The site on this target, a DUF2256 and DUF3253 domain-containing protein, posed a problem of mixed chemistry. Arginines, acidic side chains and hydroxyl-bearing loop residues lay among scattered nonpolar groups, and any polar group that a binder covers needs a partner to replace the water it loses.

Target sequence: MSTPEEKTCRSCGRRIEWRKKWAANWDEVAYCSDACRRRKVSSLDRQLEERIRELLAARAATSTICPSDVARSIAPDDEAAWRDLMEPVRRAARRLVAAGEVDITQGGSVVDPSTAKGPIRIRRRRAGGGR

Starting minibinder, 90 residues: MPKLDFTSTTPAAFDQLASELEAIIATATAENVDIRVMEFYVDEGMLFYLEHVDEIKKSPAGRRLAKALSRFNDRFKEVEDAYDKRKEAQ

Predicted complex (target, then binder):
């Protein structure tokens, strides 16, 4: 039996690599871990996706934002609050990459959302270009 | 654009770095900066902040630096927008 195509975790947006333990239920696998399955995608997670879309739409087509731009737009005067939003924003960005709406970049180059380390930026995915 | 040094965590180093960031904020334009270099410094500054947040928060110099880093990111976005708009018009 051939290995099923990879899929994306619905919560964190990282790849889920097929494993033999999922052979019987791969079609039902939607999360990469118990933590992601319990977290799912909350209304806040959807709001963060929409906020990314809004901030990018307010910029030129090739301009970028970073996760702190999104977090600060929600909690502008509360450093602890916006720092706590940084990982949720990174998850939202990865979900939007999986949906084909944005790219994640480092140093101007598109990177693999599942393996990238360090600071990221987010930009609208260019039609026909960015690959 | 001056070379920025994100290695020392003394209050004197924080003040120096903040002053350098503030000078770039005041003068940077889409015509006079390499936006990739400016972007690199935004990213290095955020890494430096996150790695050293406890030391940065301890002093007025560190708090000045934190504010300067935030303003530098905001200025980069303005410069990037201006740069991109010029390219669209061309």
């Amino acid at each position: 039996m051939s290995t099923p195509e990879e899929k994306t975790c619905r919560s964190c947006g990282r790849r889920i690599e097929w494993r033999k333990k999922w052979a019987a239920n791969w079609d039902e696998v939607a999360y990469c871990s118990d933590a992601c399955r319990r977290r799912k995608v909350s209304s806040l997670d959807r709001q963060l996706e929409e906020r990314i879309r809004e901030l990018l739409a307010a910029r030129a087509a090739t301009s970028t934002i970073c996760p702190s731009d999104v977090a600060r737009s929600i909690a502008p005067d509360d450093e602890a609050a916006w720092r706590d939003l940084m990982e949720p924003v990174r998850r939202a960005a990865r979900r939007l990459v999986a949906a084909g709406e944005v790219d994640i970049t480092q140093g101007g180059s598109v990177v693999d959302p599942s393996t990238a380390k360090g600071p990221i930026r987010i930009r609208r995915r260019r039609a026909g270009g960015g690959r | 654009m001056p070379k920025l040094d994100f290695t020392s965590t003394t209050p004197a180093a924080f003040d120096q770095l903040a002053s350098e960031l503030e000078a770039i904020i005041a003068t940077a334009t889409a015509e006079n900066v390499d936006i990739r270099v400016m972007e690199f410094y935004v990213d290095e500054g955020m890494l430096f902040y996150l790695e050293h947040v406890d030391e940065i928060k301890k002093s007025p110099a560190g708090r000045r630096l934190a504010k300067a880093l935030s303003r530098f990111n905001d200025r980069f976005k303005e410069v990037e927008d201006a740069y991109d708009k010029r390219k669209e018009a061309q």

All structures were computed, and each change in binding is a model's estimate for that interface, not a measurement. Substitutions were made in the binder, each time on the best design so far, called the baseline.

## Mutant 1: D81->E

D81->E, in binder helix 3, was predicted to weaken binding. The aspartate had formed a salt bridge with target R59 and a hydrogen bond with target S63. Glutamate kept the charge, but the mutant could not be placed reliably, leaving the cause unclear.

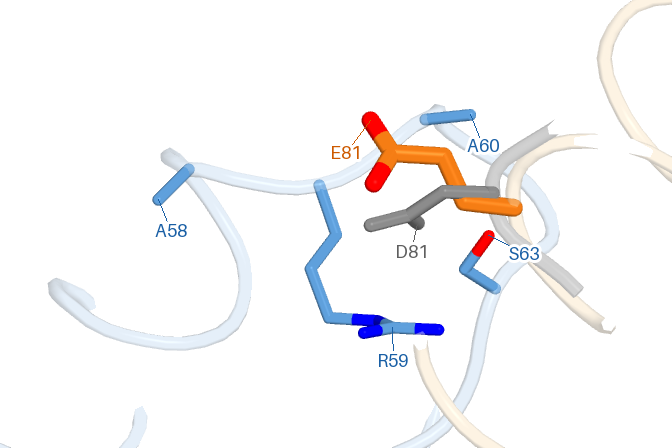
D81->E, with the old side chain in gray, the new in orange, and target A58, R59, A60 and S63 in blue. Dashes in these pictures mark polar contacts in a single prediction; the description keeps to bonds found in a majority of the models.

## Mutant 2: E80->P

The predicted effect of E80->P was strongly negative. The glutamate had paired with target R59 and hydrogen-bonded to both the side chain and backbone of target T64. No dependable pose emerged; proline cannot make those bonds and probably distorted helix 3.

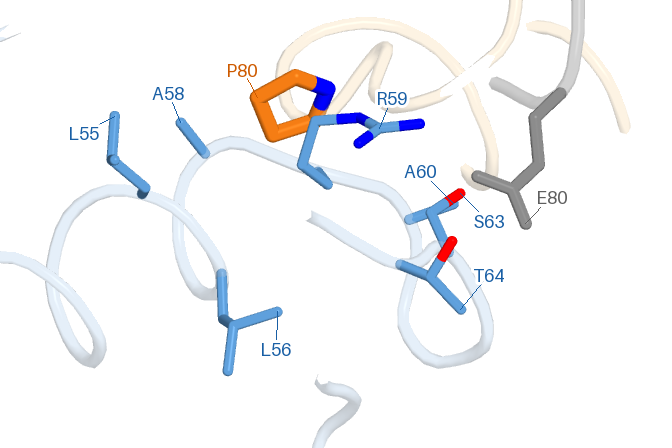
E80->P laid onto the baseline pose, near target R59, S63 and T64.

## Mutant 3: M46->L/E80->A

M46->L/E80->A left predicted binding about the same and was not kept. The binder sat differently: position 46, in helix 2, moved from target S68 to target D84 and L85, while A80 only grazed target R38. The result therefore did not show that the original pose could spare E80.

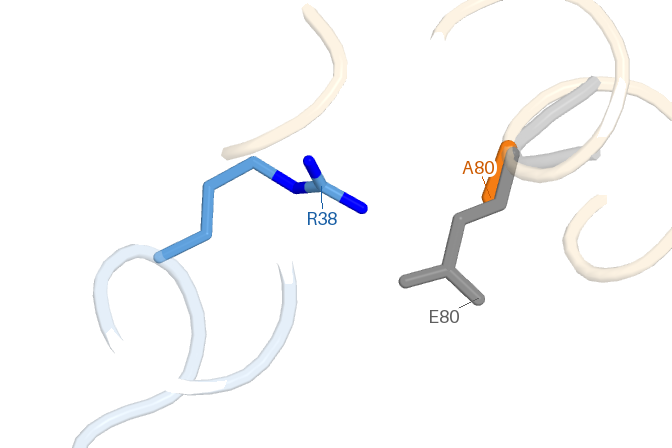
E80->A near target R38, with the old binder laid onto the new pose.

## Mutant 4: S70->F

S70->F was predicted to strengthen binding greatly and became the baseline. This helix 3 serine had hydrogen-bonded to target R72, whereas phenylalanine lay against both target R72 and W82. A flat ring plausibly suited their flat guanidinium and indole groups. Binder E39 also gained a hydrogen bond to the backbone of target G107.

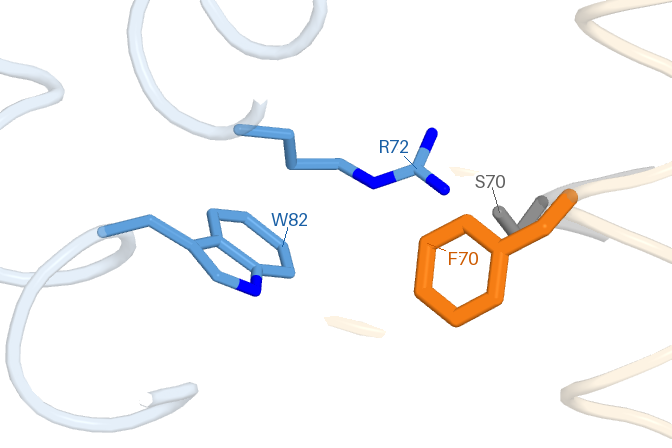
S70->F beside target R72 and W82.

## Mutant 5: F70->I

F70->I had a large negative predicted effect. Isoleucine still touched target R72 but no longer reached target W82, and binder D81 lost contacts with target R59 and A60. Hydrophobicity alone apparently could not replace the ring's shape and reach.

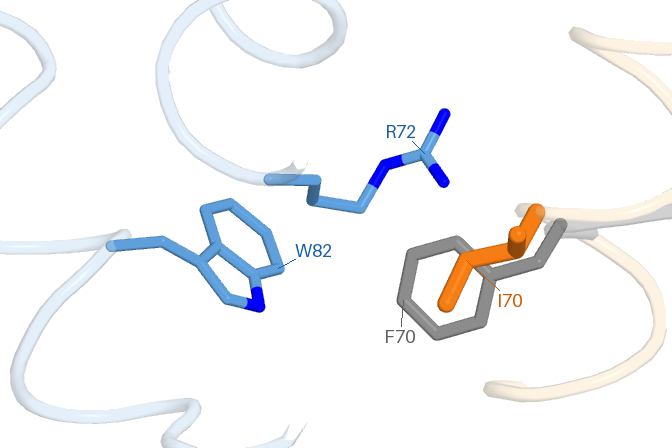
F70->I beside target R72 and W82.

## Mutant 6: V53->A/F70->I

Binding was predicted to weaken sharply with V53->A/F70->I. In helix 2, alanine kept valine's contact with target R83, and binder L50 gained one with target M86. Position 70 again lost target W82, and the isoleucine alone could have accounted for the decline.

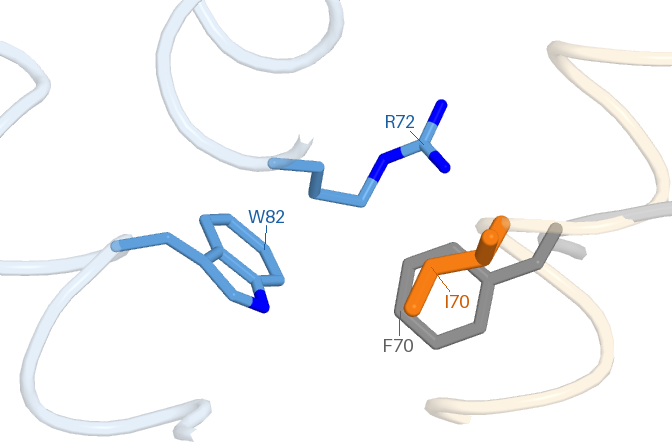
F70->I in the double mutant, with target R72 and W82.

## Mutant 7: M46->F/F70->S

For M46->F/F70->S, the predicted effect was strongly negative. Methionine had rested on target S68, and F70 on target R72 and W82; the new arrangement was uncertain. A ring at position 46 evidently did not make up for removing the one at 70.

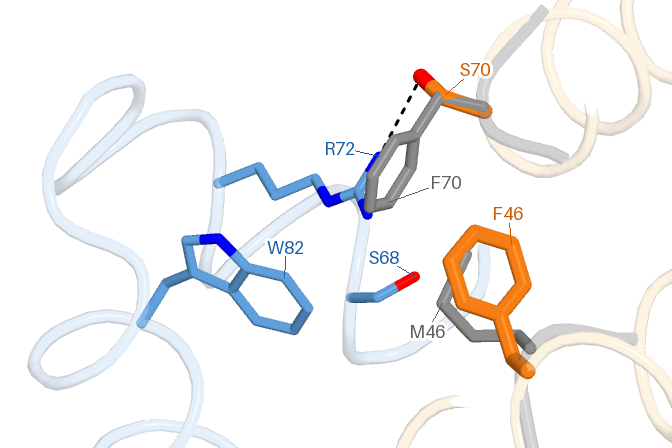
M46->F/F70->S with target S68, R72 and W82.

## Mutant 8: E39->K/E80->R

E39->K/E80->R was predicted to weaken binding greatly. E39 had lain against target R121, and E80 had paired with target R59. Reversing both charges probably brought repulsion from these arginines, although there was no trustworthy pose to confirm it.

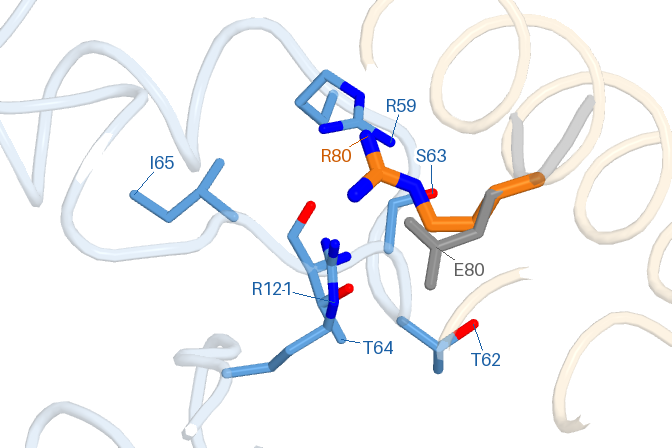
E80->R laid onto the baseline pose, near target R59, T64 and R121.

## Mutant 9: N73->T

A large negative predicted effect followed N73->T in helix 3. Asparagine had hydrogen-bonded to target D69, which the shorter, branched threonine scarcely reached. Binder K77 and D81 also lost hydrogen bonds to target R59 and A60, respectively, suggesting that the disturbance spread along the helix.

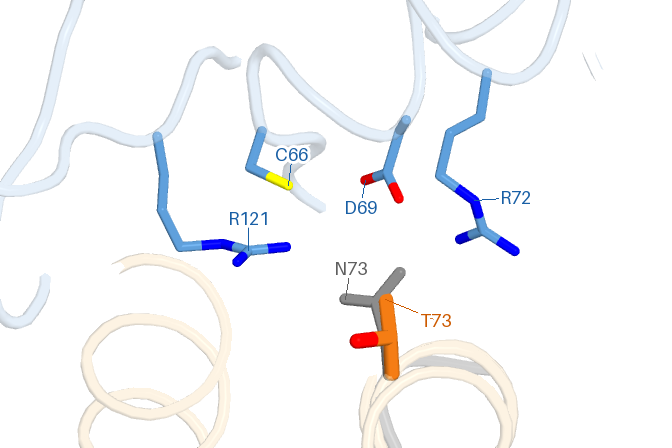
N73->T among target C66, D69, R72 and R121.

## Mutant 10: L47->E

L47->E, in helix 2, was predicted to be neutral, and leucine stayed. Both side chains leaned on target P119, so glutamate's methylene groups may have supplied all the nonpolar surface this contact needed.

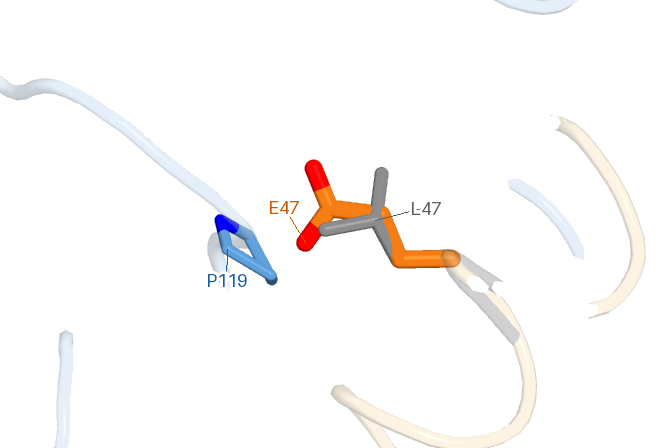
L47->E beside target P119.

## Mutant 11: Y49->A/D81->W

Y49->A/D81->W was predicted to weaken binding severely. Tyrosine, in helix 2, had hydrogen-bonded to target E79 and touched target W82, while D81 had engaged target R59, A60 and S63. The mutant had no reliable placement, and either the missing ring or the bulky tryptophan could have been responsible.

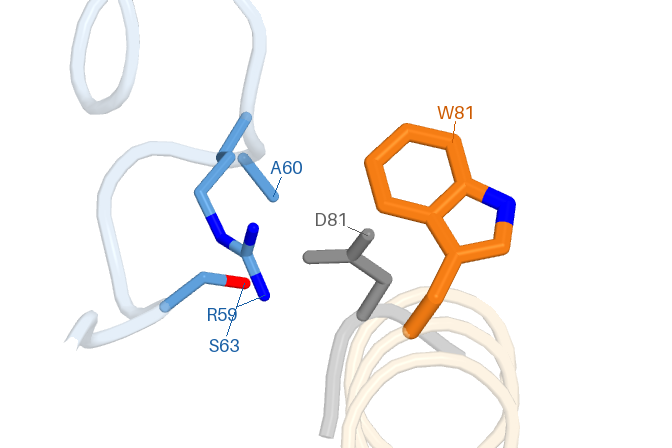
D81->W near target R59, A60 and S63.

## Mutant 12: V42->A/K85->R

The predicted effect of V42->A/K85->R was positive, and both substitutions entered the baseline. Position 42 only brushed target R121 before and after. In helix 3, K85 had lacked a steady partner, whereas arginine settled against target A60; binder N73 also gained a hydrogen bond to target R121. The added contacts may have helped, but neither substitution was tested alone.

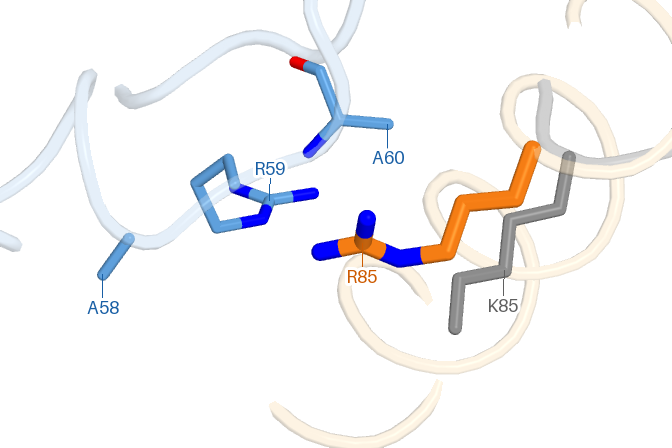
K85->R near target A58, R59 and A60.

## Mutant 13: F70->D

F70->D was predicted to weaken binding. Aspartate made a salt bridge with target R72 but gave up target W82, and binder N73 lost its bond to target R121. Charge pairing seemed to be worth less here than aromatic packing.

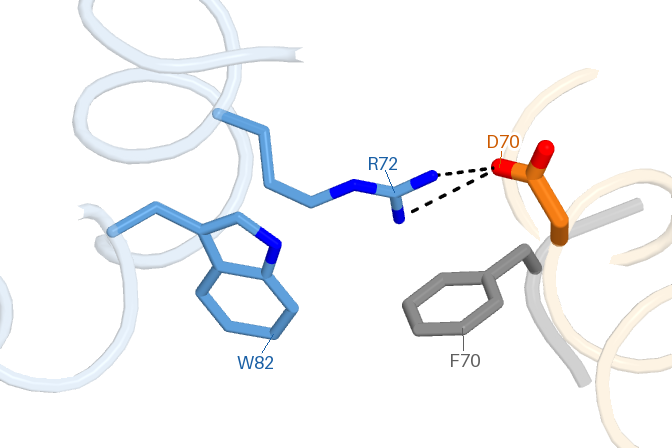
F70->D beside target R72 and W82.

## Mutant 14: D43->Y/Y83->D

With D43->Y/Y83->D, the predicted effect was strongly negative. D43, in helix 2, had touched target P119 and formed a salt bridge with target R121, while Y83 had no lasting target contact. No convincing pose remained. Losing the bridge was a plausible cause, though Y83->D might also have unsettled the binder itself.

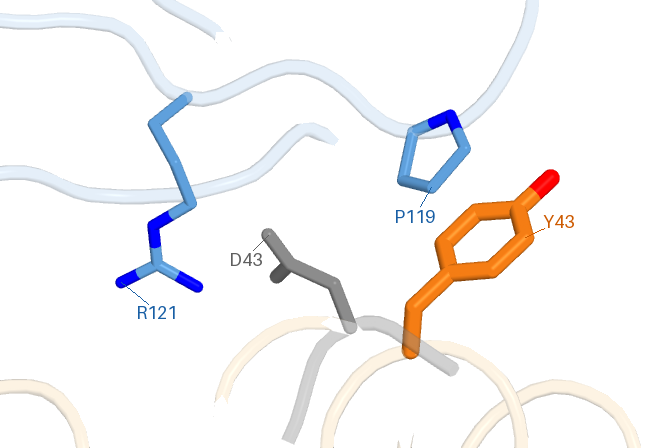
D43->Y beside target P119 and R121.

## Mutant 15: Y49->M/N73->F

Y49->M/N73->F was predicted to weaken binding greatly. Y49 had hydrogen-bonded to target E79, and N73 to target D69 and R121. Neither nonpolar replacement could supply those bonds, which may explain why the complex could not be modelled with confidence.

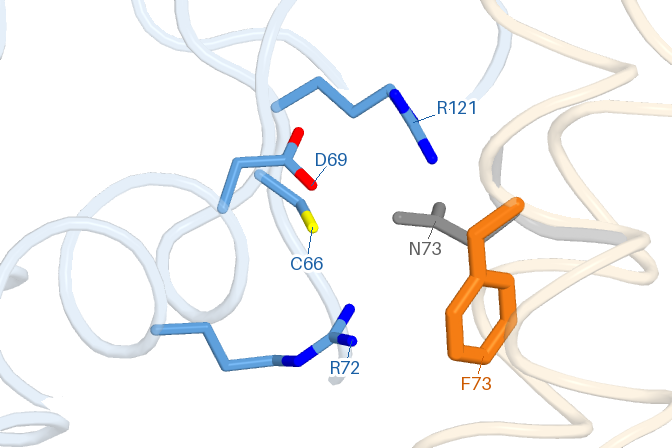
N73->F laid onto the baseline pose, near target C66, D69, R72 and R121.

## Mutant 16: K77->N/D84->N

K77->N/D84->N, both in helix 3, was predicted to strengthen binding and was carried forward. Position 77 traded a salt bridge with target D69 for hydrogen bonds to target D69 and R121. An amide both donates and accepts, which probably suited these opposite charges. N84 still bonded to target T62 and S63, and binder R36 gained contact with target G107. The two contributions could not be separated.

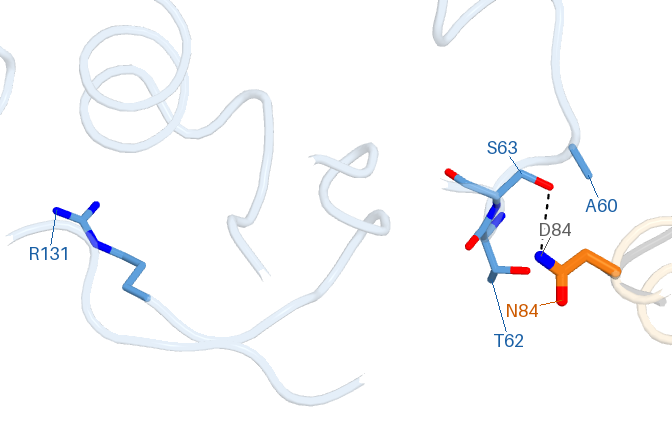
D84->N near target A60, T62 and S63.

## Mutant 17: D81->E/E88->I

D81->E/E88->I made little difference to predicted binding, so the baseline stood. E81 retained aspartate's contacts with target R59, A60 and S63, while I88 lost glutamate's hydrogen bonds to target A61 and T62. The contacts did not explain why D81->E was tolerated here but not alone in the starting design.

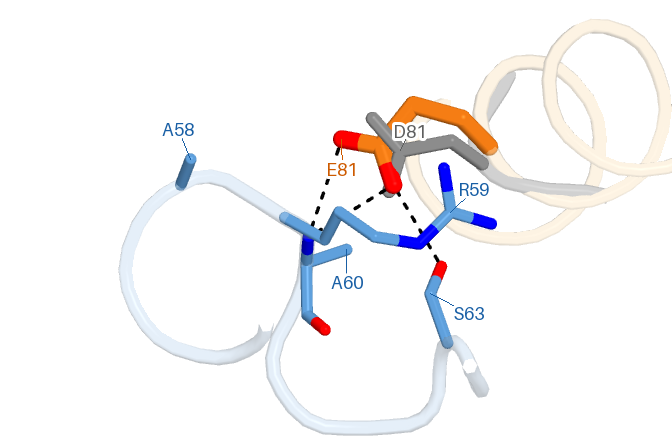
D81->E in the double mutant, near target R59, A60 and S63.

## Mutant 18: N73->L/E88->S

The predicted effect of N73->L/E88->S was neutral, and neither substitution was kept. Leucine exchanged the hydrogen bond to target D69 for packing against target C66, and S88 had no consistent partner. Binder N77, now bonded to target D69, may have made the amide at 73 less necessary.

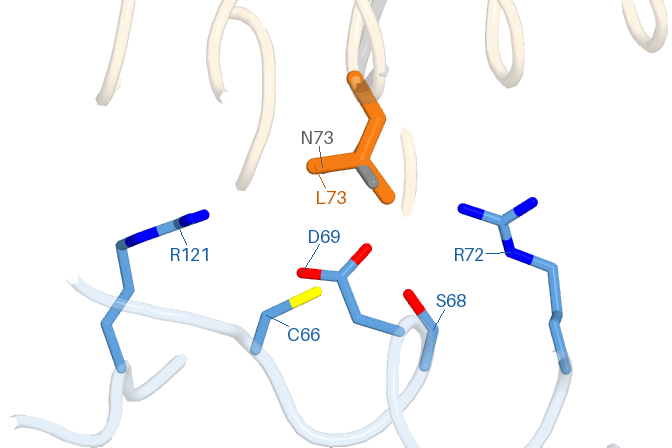
N73->L among target C66, S68, D69 and R72.

## The final design and the target's preferences

The best design was mutant 16, which carried V42->A/S70->F/K77->N/D84->N/K85->R. Its interface was confidently modelled, and it was predicted to bind far more strongly than the start.

Final sequence: MPKLDFTSTTPAAFDQLASELEAIIATATAENVDIRVMEFYADEGMLFYLEHVDEIKKSPAGRRLAKALFRFNDRFNEVEDAYNRRKEAQ

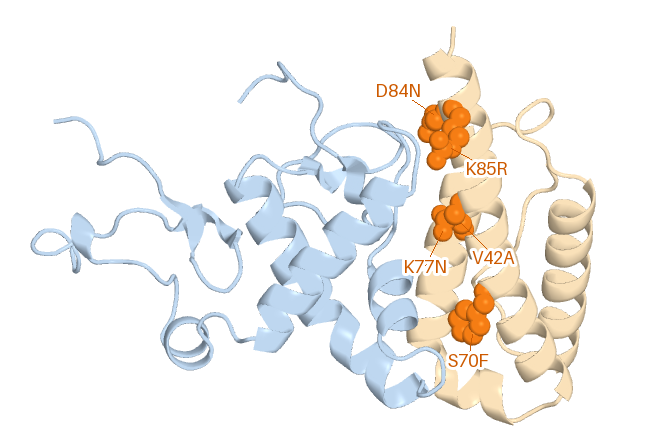
The final complex, with the target in pale blue, the binder in pale orange, and side chains that differ from the start as orange spheres.

Most clearly, the predictions favored an aromatic ring at binder position 70, spanning target R72 and W82. Further along helix 3, they favored amides at 73 and 77 facing target D69, acids at 80 and 81 beside target R59, and binder N84 and R85 along the same target loop. On helix 2, they favored keeping the acids at 39 and 43 near target R121, and tyrosine at 49 against target E79 and W82. Many of these preferences rested on paired substitutions.

Binder positions 47 and 88 appeared tolerant. The predictions argued against isoleucine or aspartate at 70, threonine at 73, proline at 80, and reversing both charges at 39 and 80, where the binder faced the target's arginines.